Biochemist: This site poses an awkward chemical problem. Lysines sit side by side with leucine, isoleucine, proline and aromatic residues, so a binder must bury grease and still answer positive charge. The target is the C-terminal processing protease CtpA/Prc from Bacteroidota, possibly just one domain of it. The binder is an antibody Fv.
Target sequence: MMTFDENKDIQFANTIRSIIEKIDTENTVTGWIVDLRHNGGGNMWPMIAGLNALVEDGTAGYFVQGKLKIPWLNENGKINGKQKPVNTYKIKNKKVKIAILFDGKTGSSGEMTVVSFLRLPNVKSFGQKSAGYTTANYNFPLSNGGQLLLARTYVMDRTGKSYKGEITPDLAVSDLSNTKNDNVIKTAIEWLSK
Starting VH and VL: VH: EVQLVESGGDLVKPGGSLKLSCAASGFTSDDDYSSWVRQTPDKRLEWVATISYDGSKKYYPDSVKGRFTISRDNAKNTLYLQMSSLKSEDSAMYYCARAVVEDYELRFYWGQGTLVTVSA VL: DIVMTQSPSSLTVTAGEKVTMSCTSSQSESIFIGGIDKVTWYQQKPGQPPKVLIYWSYVRQSGVPDRFTGSGSGTDFTLTISSVQAEDLAVYYCQNDSPRPSTFGGGTKLELK

Structural biologist: Every structure and every verdict on binding here is computed; nothing has been measured. Numbering runs sequentially along each chain. Residues marked VH or VL are the binder's, and the rest are the target's.

Biochemist: Would you expect VH tyrosine 104 to isoleucine, VH leucine 106 to phenylalanine and VL tyrosine 58 to aspartate to loosen this binder's hold on the target?

Structural biologist: Yes, the predicted hold loosens greatly, and the start remains the current lead. There, VH Tyr104 lies against Val64, Lys67, Lys69 and Met156 and shares a backbone hydrogen bond with Lys69. VH Leu106 covers Leu68. VL Tyr58 packs against Pro71, Leu73 and Asn80, and hydrogen-bonds to Asn80 and to the backbone of Pro71. The mutant yields no trustworthy pose. Aspartate cannot replace tyrosine's aromatic packing, which may contribute, but three changes came together.

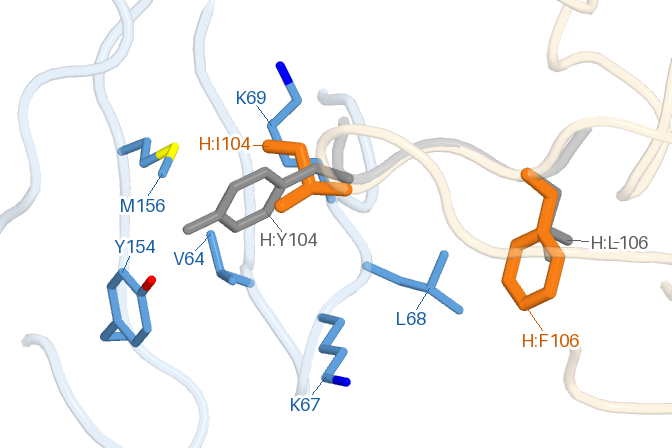
Close-up of VH tyrosine 104 to isoleucine and VH leucine 106 to phenylalanine, laid onto the earlier design's pose, with old side chains gray, new ones orange and target residues Val64, Lys67, Leu68, Lys69, Tyr154 and Met156 blue. In every panel, a dashed line is a polar contact in that particular model; only those that persist from model to model count as bonds in the text.

Biochemist: With respect to the target, is the mutant with VH leucine 106 to valine, VL isoleucine 33 to tyrosine and VL proline 99 to leucine predicted to improve on the current lead?

Structural biologist: No, it is predicted to be a large step backward, so the lead stands. VH Leu106 packs on Leu68, and valine is smaller, which may weaken that contact. VL Ile33 and VL Pro99 have no lasting contact with the target in the lead. With no reliable pose for the mutant, the contacts cannot say which substitution hurts.

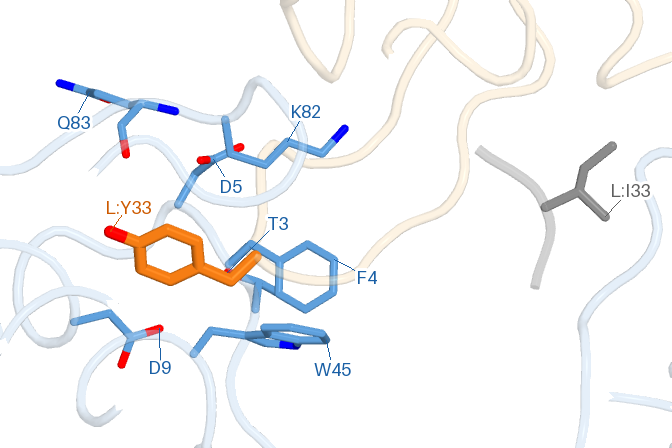
Close-up of VL isoleucine 33 to tyrosine, laid onto the earlier design's pose, with target residues Thr3, Phe4, Asp5, Asp9, Trp45, Lys82 and Gln83.

Biochemist: Is the combination of VH valine 101 to isoleucine, VL tyrosine 58 to phenylalanine and VL valine 59 to alanine deleterious to binding?

Structural biologist: Yes, strongly deleterious by prediction, and the lead is unchanged. VH Val101 sits on Lys67 and Leu68, while VL Val59 sits on Pro71. Phenylalanine lacks the hydroxyl that VL Tyr58 uses for hydrogen bonding, and alanine offers less surface than valine. Either could matter, but the pose is lost and the blame cannot be divided.

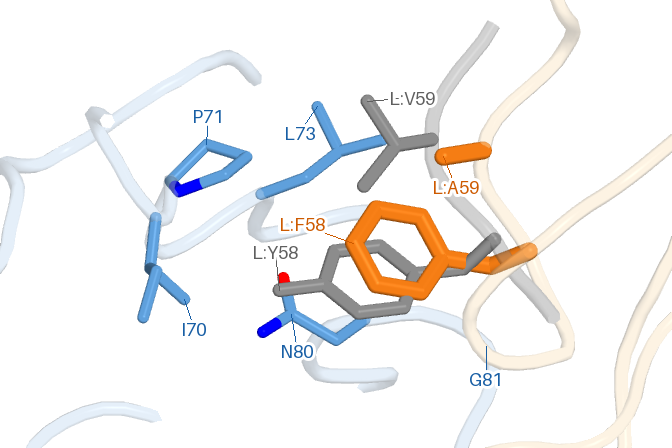
Close-up of VL tyrosine 58 to phenylalanine and VL valine 59 to alanine, with target residues Ile70, Pro71, Leu73, Asn80 and Gly81.

Biochemist: If we make VH valine 101 to isoleucine alone, do we lose affinity?

Structural biologist: No, we are predicted to gain it, and this mutant becomes the current lead. The residue still packs on Lys67 and Leu68, as valine did. Isoleucine is slightly larger and just as greasy, so it probably fills that contact better. On its own, then, this substitution does not explain the previous failure.

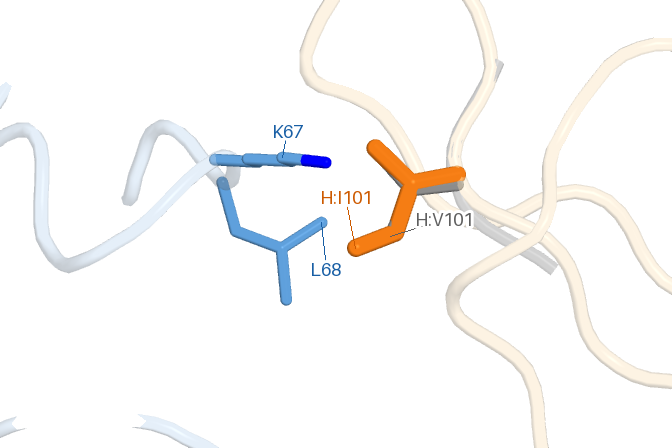
Close-up of VH valine 101 to isoleucine, with target residues Lys67 and Leu68.

Biochemist: Can the mutant with VH valine 100 to serine, VH tyrosine 104 to glycine and VL serine 98 to isoleucine out-bind the current lead?

Structural biologist: Yes, it is predicted to, and it takes over as lead. Glycine gives up all of VH Tyr104's side-chain packing yet keeps the backbone hydrogen bond with Lys69. VH position 100 has no lasting contact before or after, and VL Ile98 only grazes Ser143. The pose moves, and VL Ile33 now packs on Phe140. That added greasy contact may help, though no single substitution can claim the gain.

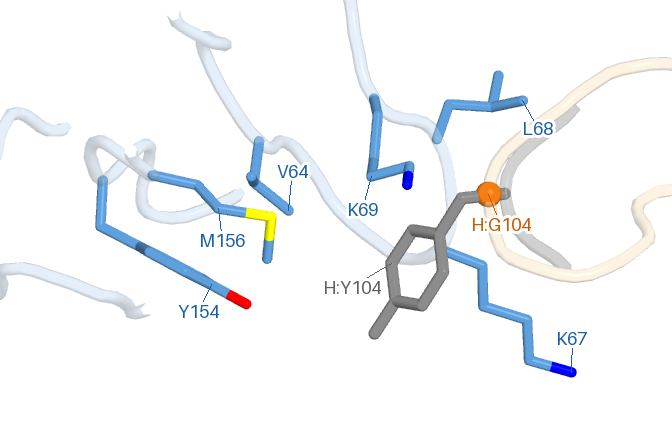
Close-up of VH tyrosine 104 to glycine, with target residues Val64, Lys67, Leu68, Lys69, Tyr154 and Met156.

Biochemist: Would you expect VH glycine 104 to arginine, VL isoleucine 31 to phenylalanine and VL tyrosine 58 to arginine to loosen the hold?

Structural biologist: Yes, it loosens greatly in the prediction, and the lead stays. VH Gly104 pairs through its backbone with Lys69, VL Ile31 lightly touches Pro141, and VL Tyr58 still holds Pro71, Leu73 and Asn80. Arginine at VH 104 would bring positive charge towards a lysine, a plausible source of repulsion. No dependable pose survives to test that.

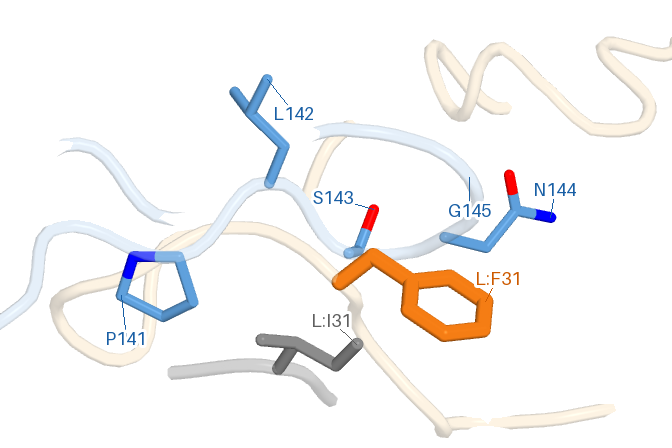
Close-up of VL isoleucine 31 to phenylalanine, laid onto the earlier design's pose, with target residues Pro141, Leu142, Ser143, Asn144 and Gly145.

Biochemist: And is the mutant with VH tyrosine 59 to proline, VH glycine 104 to arginine and VL tyrosine 58 to phenylalanine predicted to be an improvement on the current lead?

Structural biologist: No, it is predicted to fall far behind, and the lead holds. VH Tyr59 makes only slight contact with Gly146, so its loss looks less telling than the other two. Arginine again puts positive charge near Lys69, and phenylalanine cannot make VL Tyr58's side-chain hydrogen bond to the Pro71 backbone. Again the pose is unreliable, and the effects stay entangled.

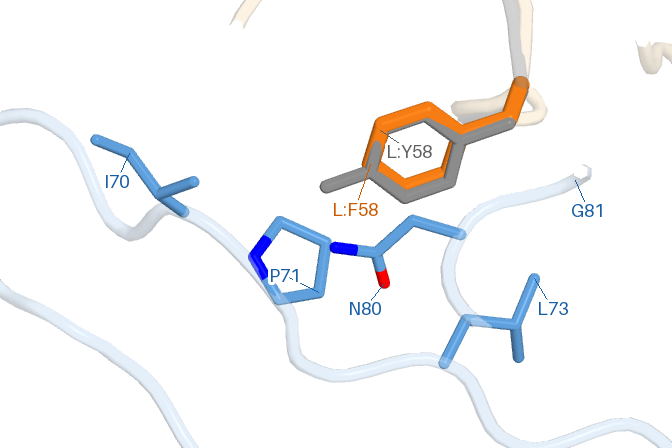
Close-up of VL tyrosine 58 to phenylalanine, laid onto the earlier design's pose, with target residues Ile70, Pro71, Leu73, Asn80 and Gly81.

Biochemist: Is the set VH leucine 106 to isoleucine, VL isoleucine 31 to leucine and VL isoleucine 33 to glycine deleterious?

Structural biologist: Yes, it is predicted to be plainly worse, so the lead is kept. VH Ile106 still covers Leu68, and VL Leu31 finds Ala136 and Tyr138. VL Ile33, however, had packed on Phe140 and Pro141. Glycine has no side chain to do so, and instead makes backbone hydrogen bonds to Met44 and Ser108 in a different pose. Losing that packing may be the cost, but the set does not isolate it.

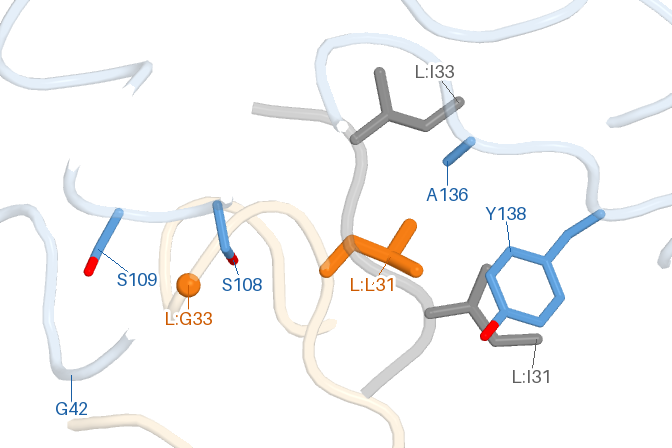
Close-up of VL isoleucine 33 to glycine and VL isoleucine 31 to leucine, with the old binder laid onto the new pose and target residues Gly42, Ser108, Ser109, Ala136 and Tyr138.

Biochemist: If we make VL isoleucine 36 to methionine, alone, do we lose affinity?

Structural biologist: Yes, predicted affinity falls sharply, and the lead is unchanged. VL Ile36 packs on Ile70; methionine finds no stable partner. The pose shifts, VH Asp31 loses its salt bridge with Lys67, and VL Ile33 leaves Pro141. Methionine's longer, more flexible chain probably suits this spot poorly. Here the fault does lie with one substitution.

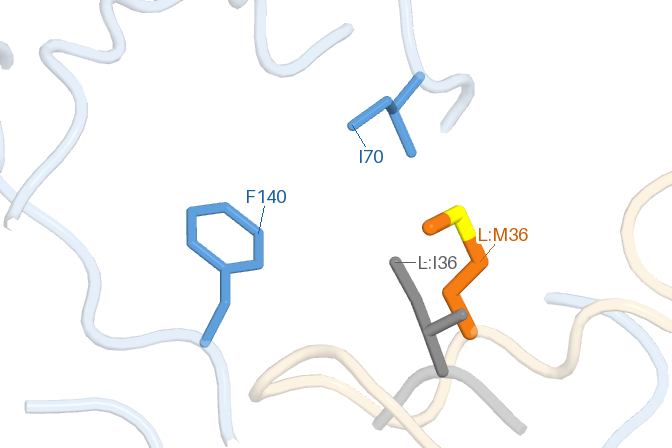
Close-up of VL isoleucine 36 to methionine, with target residues Ile70 and Phe140.

Biochemist: Can the mutant with VH aspartate 103 to glycine, VH leucine 106 to methionine and VL tyrosine 58 to leucine out-bind the current lead?

Structural biologist: No, it is predicted to fall far short, and the lead remains. VH Asp103 just brushes Lys69, VH Leu106 packs on Leu68, and VL Tyr58 grips the Pro71 region. Leucine is greasy but cannot hydrogen-bond through its side chain, a likely handicap there. Without a credible pose, the three effects cannot be separated.

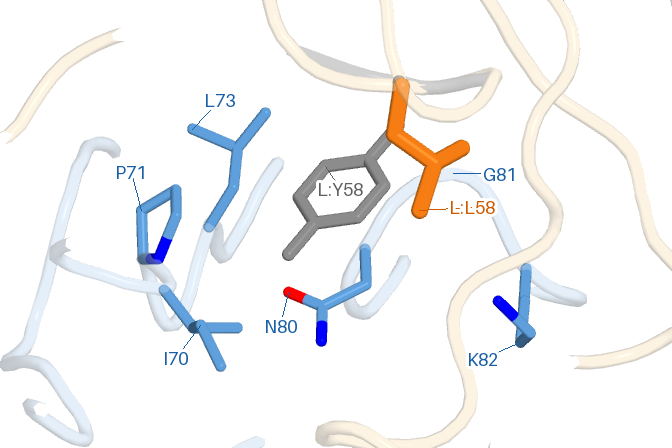
Close-up of VL tyrosine 58 to leucine, laid onto the earlier design's pose, with target residues Ile70, Pro71, Leu73, Asn80, Gly81 and Lys82.

Biochemist: Would you expect VH aspartate 31 to tyrosine, VL glycine 35 to glutamine and VL valine 59 to tyrosine to loosen the hold?

Structural biologist: Yes, very much so by prediction, and the lead stays put. VH Asp31 forms a salt bridge with Lys67, VL Gly35 makes a backbone hydrogen bond to Lys82, and VL Val59 packs on Pro71. Tyrosine at VH 31 removes the negative charge facing a lysine, which may hurt. The new pose is too uncertain to apportion the damage.

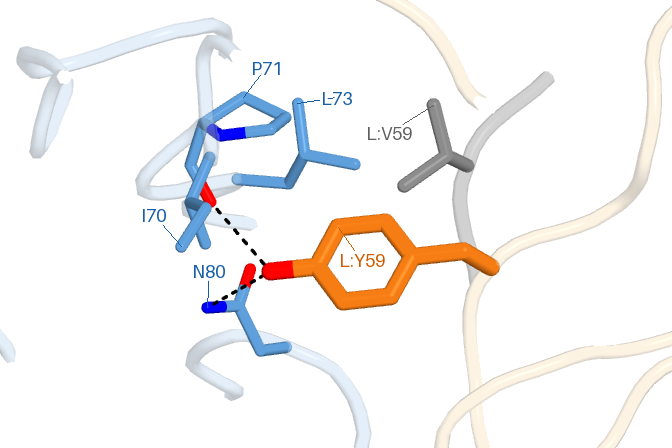
Close-up of VL valine 59 to tyrosine, with target residues Ile70, Pro71, Leu73 and Asn80.

Biochemist: Is the mutant with VH lysine 57 to arginine, VL tyrosine 58 to phenylalanine and VL arginine 100 to serine predicted to improve on the lead?

Structural biologist: No, it is predicted to be much worse, and the lead is retained. VL Phe58 keeps its packing on Pro71, Leu73 and Asn80 but loses the hydrogen bond to the Pro71 backbone. VL Ser100 loses another, to the backbone of Ser143. VH Lys57 had only a faint contact with Gln147. VL Ile33 trades Phe140 and Pro141 for Trp45 and Ile79, and VL Val59 leaves Pro71. The lost polar contacts probably contribute, in unknown shares.

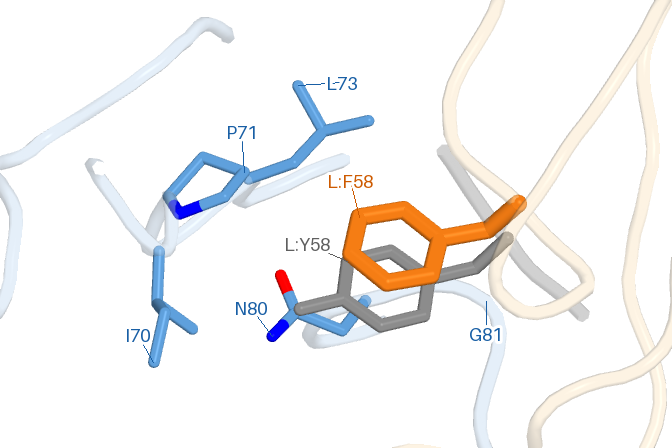
Close-up of VL tyrosine 58 to phenylalanine, with target residues Ile70, Pro71, Leu73, Asn80 and Gly81.

Biochemist: Is VL glycine 35 to serine, alone, deleterious to binding?

Structural biologist: No, it is predicted to be about neutral, and the lead stays as it was. The backbone hydrogen bond to Lys82 disappears, as does VL Ile33's packing on Phe140. Neither loss seems costly here, and the contacts do not show what compensates.

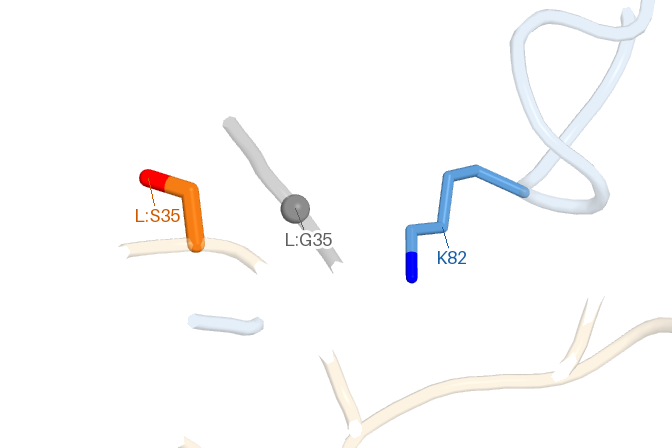
Close-up of VL glycine 35 to serine, with target residue Lys82.

Biochemist: If we make VL isoleucine 33 to phenylalanine, alone, do we lose affinity?

Structural biologist: No, affinity is predicted to be roughly kept, so the lead is not replaced. VL Ile33's packing on Phe140 and Pro141 gives way to packing on Met44, Phe63 and Tyr138, plus a backbone hydrogen bond to Asn43. In the shifted pose VL Ile31 reaches Phe140, but VL Tyr58 stops packing on Pro71. Gains and losses appear to balance.

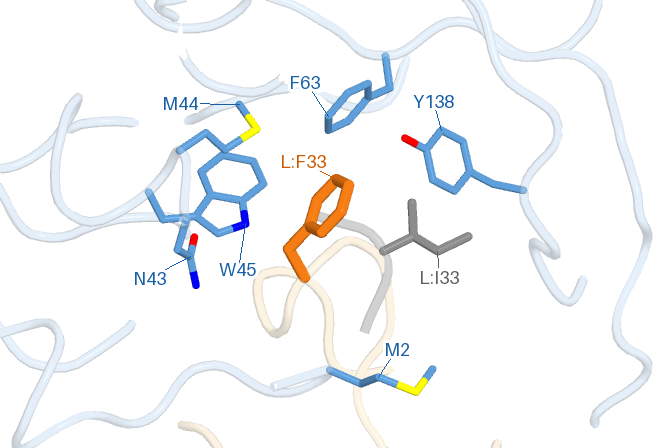
Close-up of VL isoleucine 33 to phenylalanine, with the old binder laid onto the new pose and target residues Met2, Asn43, Met44, Trp45, Phe63 and Tyr138.

Biochemist: Can the mutant with VL glycine 34 to phenylalanine, VL tyrosine 58 to phenylalanine and VL arginine 100 to serine out-bind the lead?

Structural biologist: No, it roughly ties in the prediction, and the lead stands. VL Gly34 barely meets Met1, whereas phenylalanine packs on Phe63, Ile70, Tyr138 and Phe140. VL Phe58 and VL Ser100 again forfeit their hydrogen bonds to the target's backbone, and VL Ile36 loses Ile70. The new aromatic packing may offset those losses, though the mutant cannot prove it.

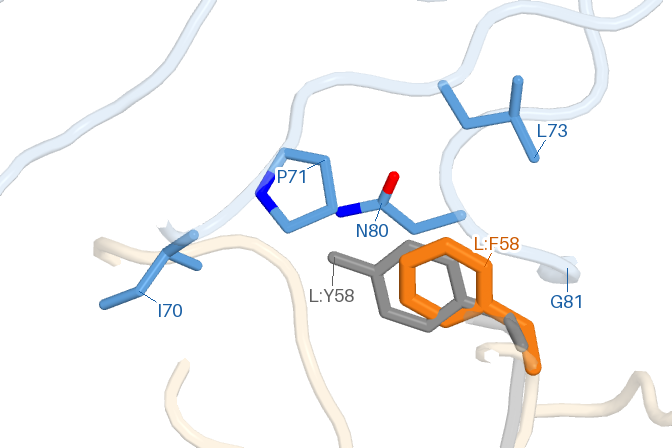
Close-up of VL tyrosine 58 to phenylalanine, with target residues Ile70, Pro71, Leu73, Asn80 and Gly81.

Biochemist: Would you expect VH glutamate 105 to phenylalanine, VL glycine 34 to phenylalanine and VL glycine 35 to asparagine to loosen the hold?

Structural biologist: No, the hold is predicted to tighten, and this mutant becomes the current lead. VH Glu105 had no steady partner; phenylalanine packs on Tyr62 and Lys69. VL Phe34 packs on Phe63, Gln65, Ile70, Tyr138 and Phe140. VL Asn35 packs on Trp45 and Asn80, with side-chain hydrogen bonds to Gln83 and the Ile79 backbone and a backbone one to Asn80. The VH Asp31 salt bridge with Lys67 is lost. Added aromatic and polar contacts plausibly outweigh that, but credit is shared.

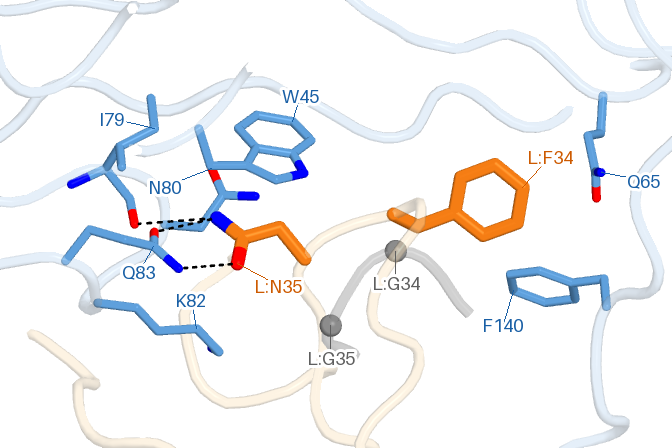
Close-up of VL glycine 34 to phenylalanine and VL glycine 35 to asparagine, with target residues Trp45, Gln65, Ile79, Asn80, Lys82, Gln83 and Phe140.

Biochemist: Is the mutant with VL aspartate 37 to serine, VL valine 59 to leucine and VL arginine 100 to serine predicted to improve on that lead?

Structural biologist: No, it is predicted to be a clear step backward, and the lead is kept. VL Asp37's salt bridge with Lys82 becomes a hydrogen bond from serine, which lacks the negative charge and so probably holds lysine less well. VL Leu59 still packs on Pro71, and VL position 100 makes only marginal contact either way. VL Asn35 also loses its contacts with Asn80, so the cause remains shared.

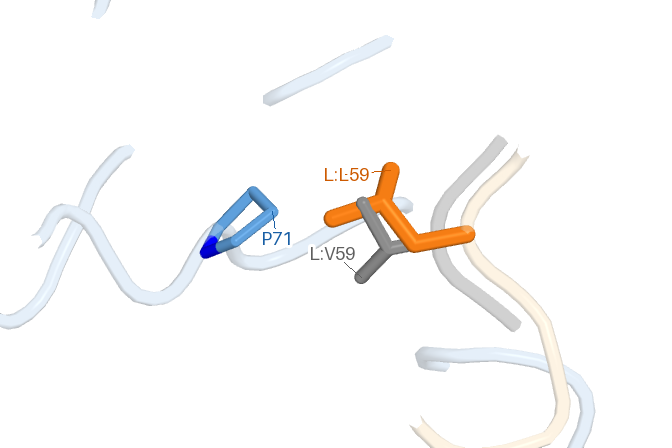
Close-up of VL valine 59 to leucine, with target residue Pro71.

Biochemist: Which design finishes as the overall best?

Structural biologist: The mutant that brought in VH Phe105, VL Phe34 and VL Asn35, on top of the earlier gains. It is predicted to bind far better than the start.
Final VH and VL: VH: EVQLVESGGDLVKPGGSLKLSCAASGFTSDDDYSSWVRQTPDKRLEWVATISYDGSKKYYPDSVKGRFTISRDNAKNTLYLQMSSLKSEDSAMYYCARASIEDGFLRFYWGQGTLVTVSA VL: DIVMTQSPSSLTVTAGEKVTMSCTSSQSESIFIFNIDKVTWYQQKPGQPPKVLIYWSYVRQSGVPDRFTGSGSGTDFTLTISSVQAEDLAVYYCQNDIPRPSTFGGGTKLELK

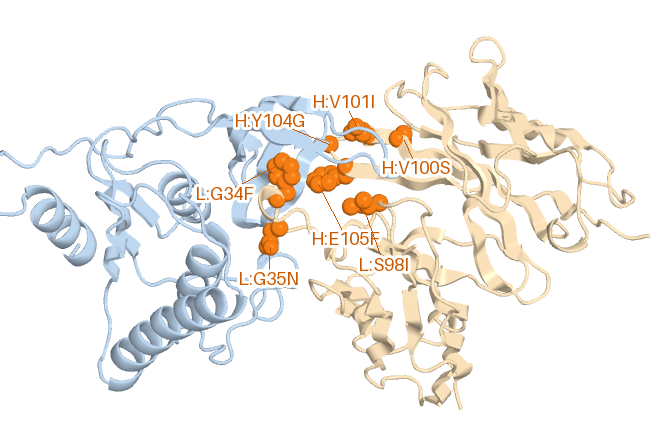
The whole final complex, with the target pale blue, the binder pale orange and side chains that differ from the start shown as orange spheres.

Biochemist: So what does this target want from a binder?

Structural biologist: The predictions favor greasy side chains matched to its greasy patches. VH 101 prefers isoleucine over valine against Lys67 and Leu68, and VL 36 prefers isoleucine over methionine; both were tested alone. VH Leu106 on Leu68 and VL Val59 on Pro71 are best kept, though their replacements were only tried in groups. Phenylalanine at VL 34 and VH 105 looks favorable beside the aromatics and Lys69, again on grouped evidence.

Polar groups matter at the edges. VL Tyr58 combines packing with hydrogen bonding around Pro71, and no mutant that replaced it came out ahead, although one tied. VL Asp37 suits Lys82, and asparagine looks promising at VL 35, where serine alone is neutral.

At VH 104, glycine sits in a winning group and preserves the backbone link to Lys69. Avoid arginine there: both groups containing it failed badly, and like charges are a reasonable suspicion. VH Asp31's salt bridge with Lys67 seems dispensable, since the best design lacks it.